The starting design is a small three-helix binder that lies across the helical and strand faces of its target, an NfeD-like C-terminal domain-containing protein from Exiguobacterium.

Target sequence: MSWVEEIIEHLIKQMPKPPVRILEGTVTGLSPLEVRPDGSNVSIKGAGWNSDIVKKVKEGDRVLMEQDCIINRYYVLVRLT

Starting design: MSEEEFDELVEKYARAKIIQFIDYMKQTGREDEVDMSMDEIIENATKGFAKNYGLEKMMPSIFEIMKEAWEEMENQ

Predicted complex (target, then binder):
Amino acid sequence: MSWVEEIIEHLIKQMPKPPVRILEGTVTGLSPLEVRPDGSNVSIKGAGWNSDIVKKVKEGDRVLMEQDCIINRYYVLVRLT
Amino acid sequence: MSEEEFDELVEKYARAKIIQFIDYMKQTGREDEVDMSMDEIIENATKGFAKNYGLEKMMPSIFEIMKEAWEEMENQ
């Protein structure tokens, strides 16, 4: 059983809802994609695993991100107006 | 656990994730501020989840599950 299978099985059987946080932030860089969450002085690099979003955002854009609290990884879901 | 059982758990988790996100947007009023189509958002959510967990082979089924969930929530 892979580490992914172990994590997914554990989460589904023991938790009523996914352990994720939804964060709002500002795009601060594009190569690589960097986003500064509201209330933070530091940017998160690597928030652009899903490569398509980097084509749709610019520095200064407001976005919503999802933080997976188990593996502590982030990805940008949505550009806000 | 069988491969079928694992796939079902992944899909159940994917459904829960997109529902949580949609609920967040509704509760915070962000729906009116979204500057992307729903299909684009679902594609981003699918890729993010799949890539974070090394589940790229399941992206088509994850996408379909998330889209179905979104459409169900819009019909409520």

The binder's first helix runs from the target's helix to its strands, the following loop hydrogen-bonds to the target's C-terminal end, and the second helix reaches across to the target's Ile71. All structures and outcomes here are computed, with each mutation's effect inferred from a predicted complex and never measured. Every mutant is made from the working design, the best one so far.

What happens when the binder's N-terminal Met1 goes to Trp and Tyr24, in the first helix, to Gln? The pair is predicted to be neutral and is not kept. Trp1 gives up methionine's contact with the target's Glu9. Gln24 loses the target's Leu64 but still touches Ile22 and hydrogen-bonds to the backbone of Val20 and Ile22, perhaps an even trade.

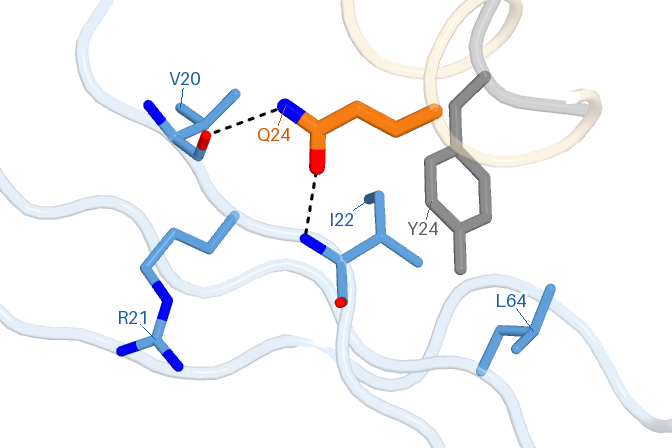
Tyr24 to Gln beside the target's Val20, Ile22 and Leu64, with the old side chain gray, the new one orange and target residues blue. These views use one predicted model apiece and draw its polar contacts as dashes; the text follows the consensus of the predictions, so the two can differ.

How does Phe49 to Pro, in the binder's second helix, fare? It is a far poorer predicted binder, with no reliable placement on the target. Phe49 only grazes the target's Ile8, so lost contact explains little. More likely proline, which lacks a backbone NH, disrupts the helix.

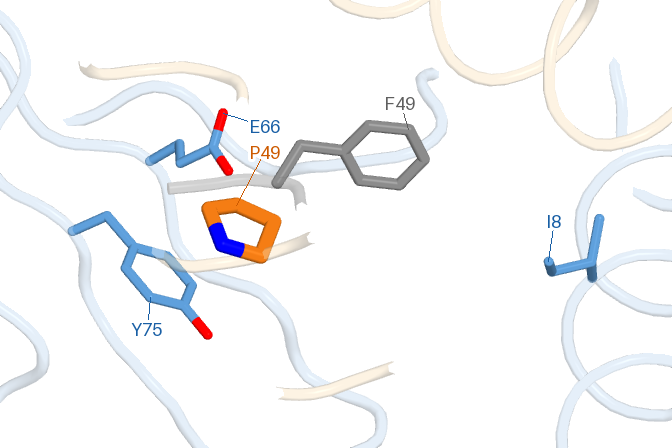
Phe49 to Pro near the target's Ile8, Glu66 and Tyr75.

What about Asn44 to Ser with Asn52 to Arg, in that same helix? This mutant underperforms in silico. Ser44 keeps the hydrogen bond to the backbone of the target's Leu77 but no longer packs against it. Arg52 forms salt bridges with the target's Glu66 and Asp68, while the binder's neighboring Tyr53 loses its packing on Asp68 and Ile71. The new charge pairs may not repay the lost packing, though either mutation could be responsible.

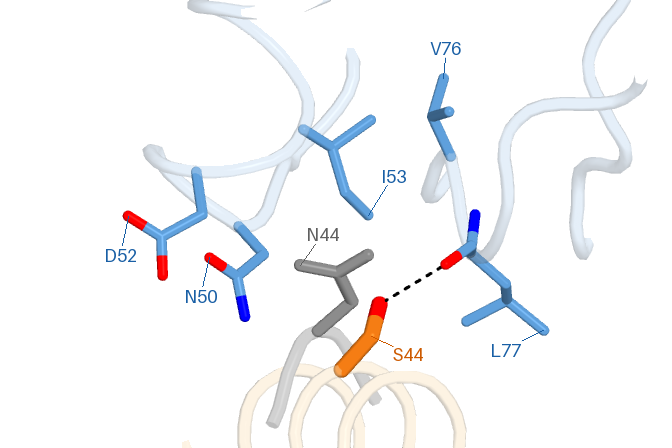
Asn44 to Ser beside the target's Asn50, Val76 and Leu77.

Does Phe6 to Leu, early in the binder's first helix, change anything? The score barely moves. The ring rests on Val4, Glu5 and Ile8 of the target's helix, whereas the smaller leucine reaches only Glu5. That extra packing appears dispensable.

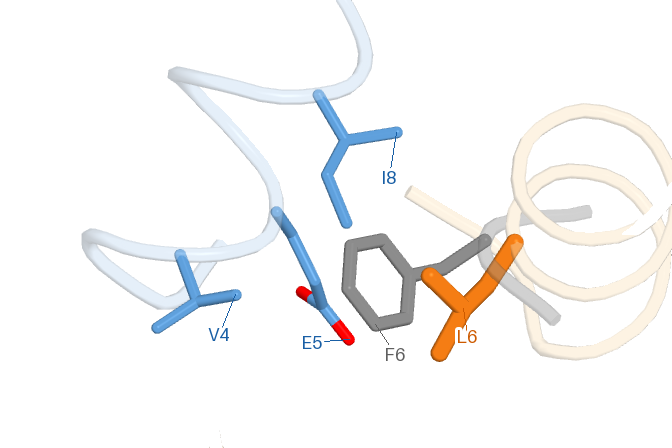
Phe6 to Leu with the target's Val4, Glu5 and Ile8.

And Gly48 to Lys with Asn52 to Lys, in the second helix? Together they are predicted to be strongly deleterious, and the complex becomes uncertain. Gly48 sits just off the target's Asn50 and Tyr75, and Asn52 lies against its Ile71 and Arg73. Long, positive side chains could crowd this spot or repel the arginine, but their effects can't be separated.

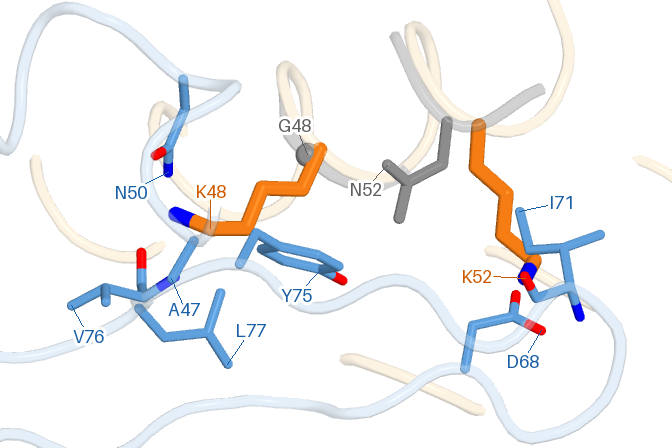
Gly48 to Lys and Asn52 to Lys, laid onto the earlier pose, near the target's Asn50, Ile71 and Tyr75.

What does the binder's Tyr24 to Leu do on its own? It is predicted to be neutral. Like glutamine before it, leucine holds on to the target's Ile22 and lets go of Leu64, suggesting that this position needs no aromatic ring.

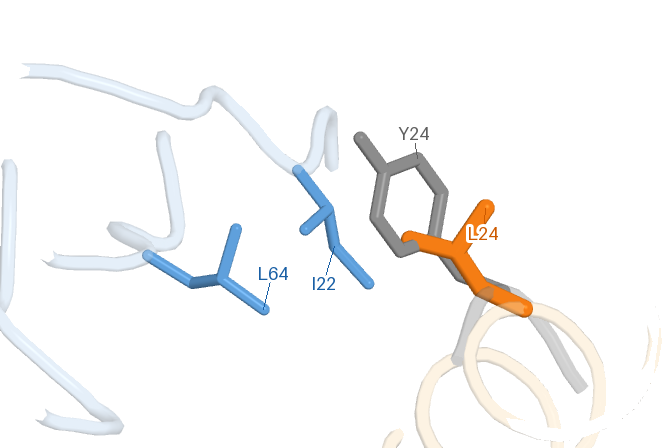
Tyr24 to Leu beside the target's Ile22 and Leu64.

How does the binder respond to Gly48 to Ala? The mutant is level with the working design in silico. The added methyl group settles against the target's Tyr75, while the binder's Asn52 loses touch with the target's Arg73. There seems to be room for a small side chain, but no reward.

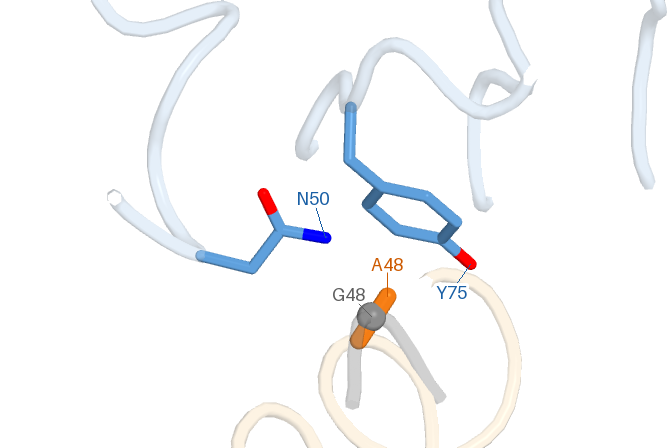
Gly48 to Ala near the target's Asn50 and Tyr75.

What comes of Asn52 to Ile in the binder? Predicted binding is essentially unchanged. Isoleucine keeps the target's Ile71 and exchanges Arg73 for Tyr75. A hydrophobic side chain fits here, though greasiness alone apparently adds little.

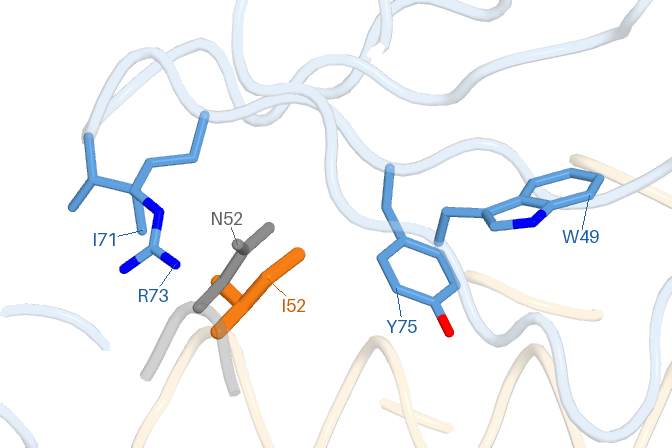
Asn52 to Ile among the target's Trp49, Ile71, Arg73 and Tyr75.

What about Val34 to Glu, in the loop after the binder's first helix? It is far inferior by the score, and no dependable pose emerges. Val34 packs against the target's Val78, between binder residues that hydrogen-bond to the target's backbone. A longer, charged side chain probably suits this close, nonpolar contact badly.

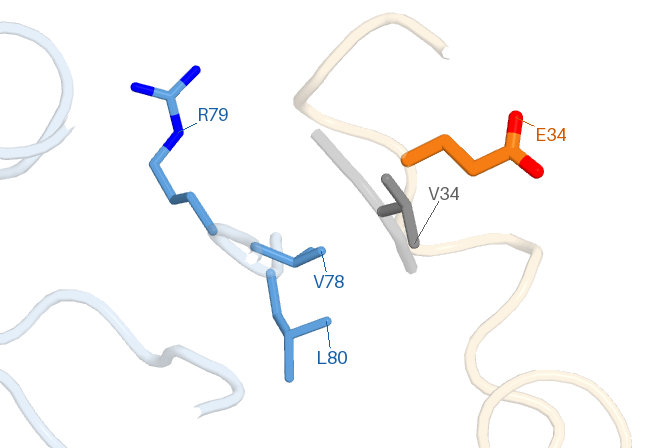
Val34 to Glu, laid onto the earlier pose, beside the target's Val78, Arg79 and Leu80.

How do Tyr13 to Glu and Lys17 to Leu, a turn apart in the first helix, play out? The mutant is a much poorer predicted binder and cannot be placed with confidence. Tyr13 had covered the target's Leu11 and Pro18, and Lys17 had paired with its Glu66. Removing the ring and the positive charge while adding an acid near an acidic patch plausibly hurts, though neither mutation is isolated.

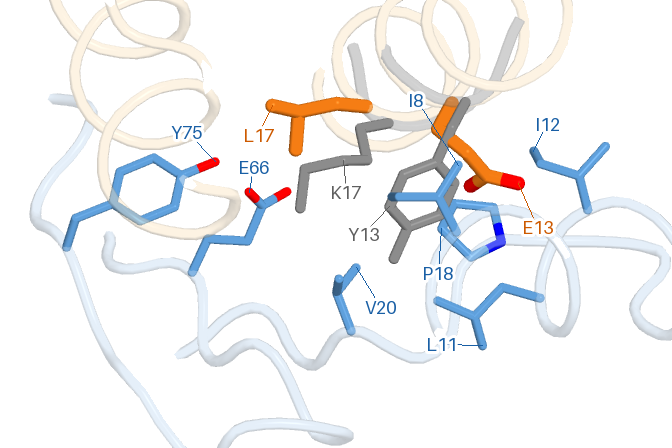
Tyr13 to Glu and Lys17 to Leu, laid onto the earlier pose, near the target's Leu11, Pro18 and Glu66.

What follows from Asn52 to Trp with Tyr53 to Ala, at the end of the second helix? The combination is predicted to be neutral. Trp52 touches only the target's Ile71, and Ala53 gives up the tyrosine's hydrogen bond to Asp68 and its packing on Val4, Ile7 and Ile71. The binder's Tyr13 now hydrogen-bonds to the target's Asp68, which may compensate.

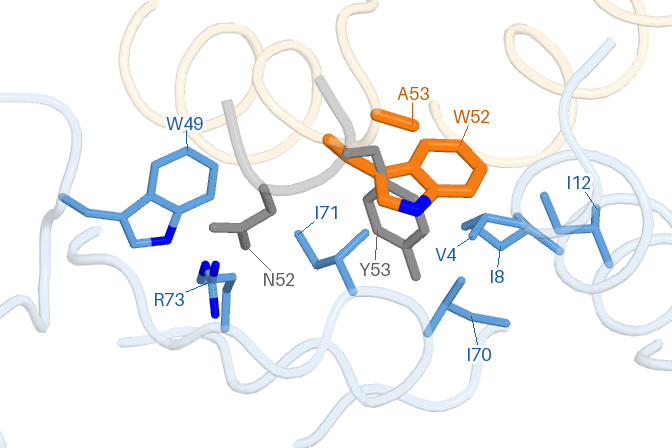
Asn52 to Trp and Tyr53 to Ala near the target's Val4, Ile8 and Ile71.

And Lys17 to Ser with Phe21 to Trp, in the first helix? The result is a poorer predicted binder. Ser17 reduces the salt bridge with the target's Glu66 to a hydrogen bond, while Trp21 covers the same target residues as phenylalanine: Ile22, Leu64, Leu77 and Val78. The lost charge is a natural suspect, but the bulkier ring may contribute.

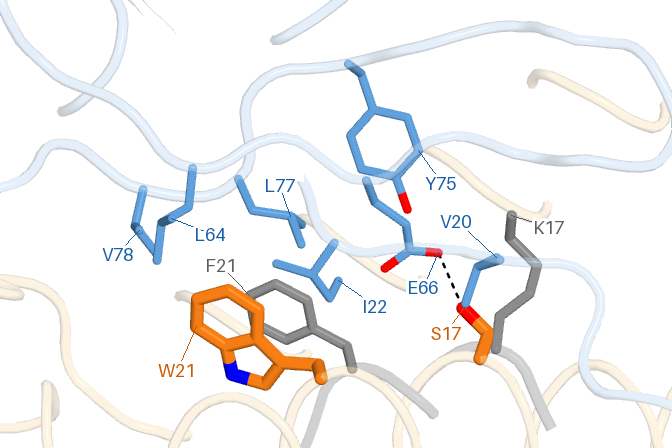
Lys17 to Ser and Phe21 to Trp with the target's Ile22, Glu66, Leu77 and Val78.

Where does Val10 to Tyr, also in the first helix, land? It ties with the working design in silico. Valine touches the target's Ile8, and tyrosine finds no lasting partner. The binder's Tyr13 shifts from the target's Leu11 to Asp68 and Ile70, possibly offsetting the loss.

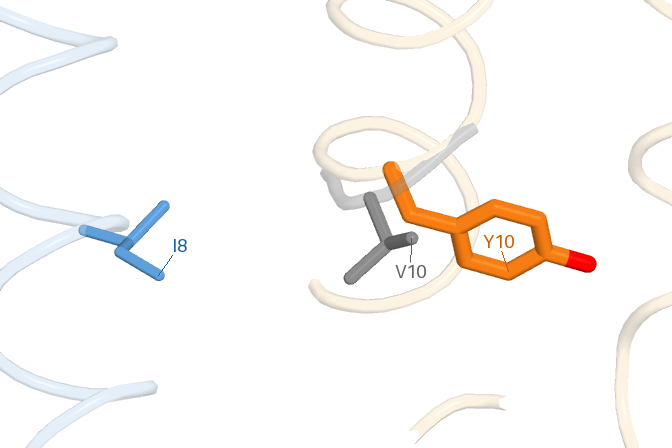
Val10 to Tyr near the target's Ile8.

What happens with Gln20 to Ala, further along that helix? This mutant outperforms in silico and becomes the working design. Glutamine leans on the target's Pro18, whereas alanine meets its Val20 and Ile22. The binder's Tyr13 also gains the target's Val20 and Asp68, as the binder's Phe6 loses Val4 and Ile8. A small nonpolar side chain probably lets the helix nestle against the hydrophobic strand.

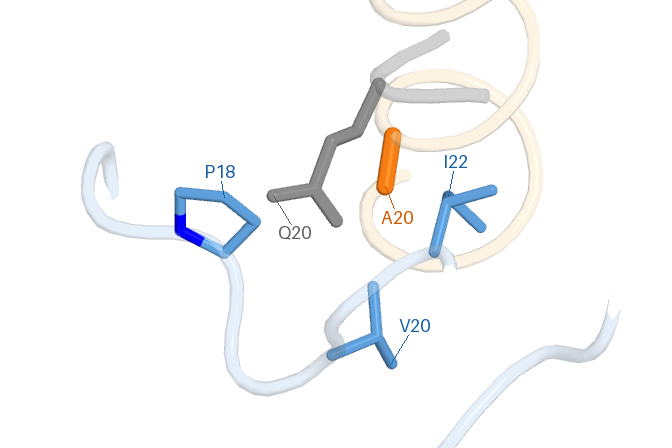
Gln20 to Ala beside the target's Pro18, Val20 and Ile22.

With Ala20 in place, what do Lys17 to Arg and Asn52 to Phe do to the binder? They yield a far better predicted binder, and both are carried forward. Arg17 preserves the salt bridges that lysine by now makes with the target's Glu66 and Asp68. Where Asn52 touches just the target's Ile71 in the working design, Phe52 spreads over Ile71, Arg73, Tyr74 and Tyr75. The ring may fit this patch better than isoleucine or tryptophan did, but those were tried in other backgrounds, and arginine may share the credit.

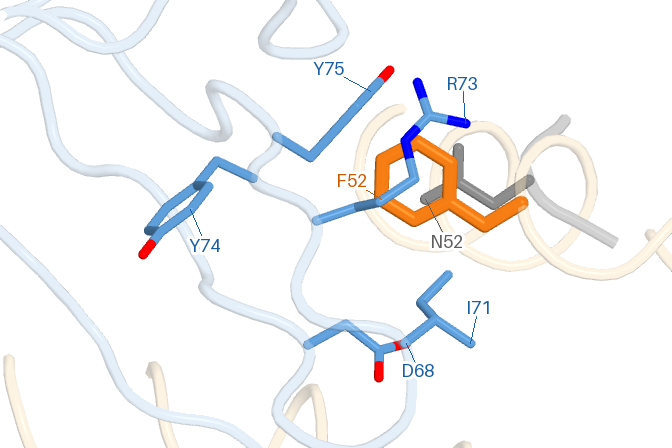
Asn52 to Phe among the target's Ile71, Arg73, Tyr74 and Tyr75.

How about Met1 to Lys at the binder's tip, with Glu43 to Ile in its second helix? The pair is predicted to be neutral and is left behind. Lys1 loses methionine's contacts with the target's Met1 and Glu9, and Ile43 only brushes the target's Ile53, which glutamate had packed against. Both positions look peripheral.

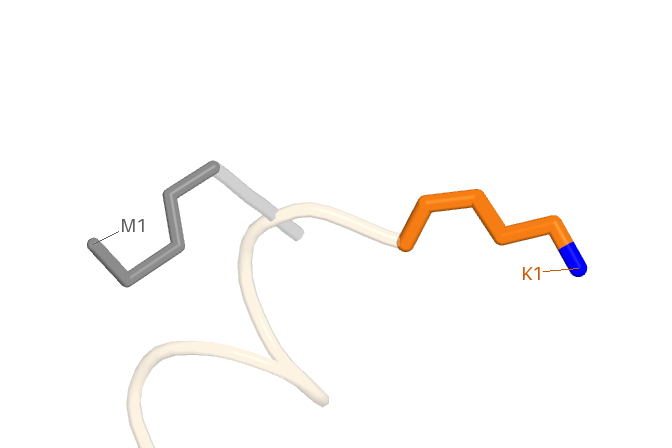
Met1 to Lys, with the old binder laid onto the new pose and no target residue close enough to draw.

What does Val34 to Leu do in the binder's loop? It underperforms badly in silico. Leucine still packs on the target's Val78, and although the binder's Tyr24 loses a hydrogen bond to the target's Glu24, the contacts don't explain so large a drop. Since glutamate also fared badly, the site may need valine's compact, branched shape.

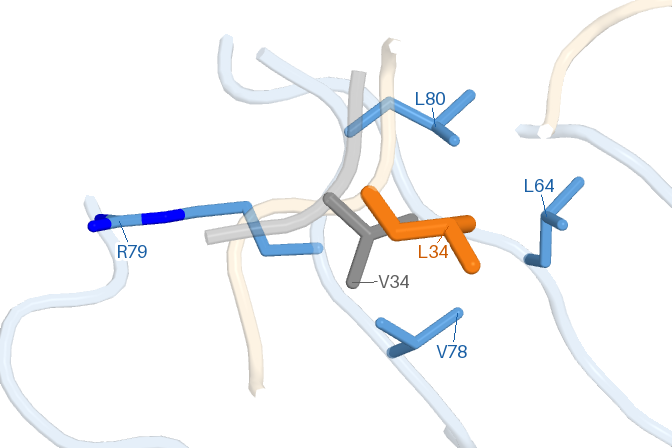
Val34 to Leu beside the target's Leu64, Val78 and Leu80.

The best design overall carries Lys17 to Arg, Gln20 to Ala and Asn52 to Phe. It is a far better predicted binder than the start, with a confidently modelled interface.

Final design: MSEEEFDELVEKYARARIIAFIDYMKQTGREDEVDMSMDEIIENATKGFAKFYGLEKMMPSIFEIMKEAWEEMENQ

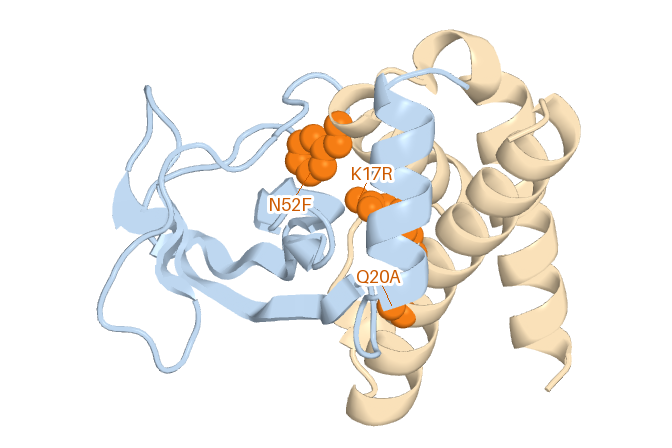
The final complex, with the target pale blue, the binder pale orange and the side chains that differ from the start as orange spheres.

The predictions favor a binder that fits closely against the target's strands. They favor alanine at binder position 20, against the target's Val20, and valine at 34, against Val78. The best design pairs a positive side chain at 17, facing the target's Glu66 and Asp68, with phenylalanine at 52, over Ile71 and Arg73 to Tyr75. It also keeps the binder's Tyr13, Phe21 and Asn44, which reach the target's Asp68, Val78 and Leu77 respectively, though none was tested alone. Binder positions 1, 6, 10, 24 and 43 look more forgiving.

The predictions argue against proline at binder position 49 and against glutamate or leucine at 34. With less certainty, because these came in pairs, they also discourage removing the charge at 17, putting an acid at 13, or placing long, positive side chains at 48 and 52.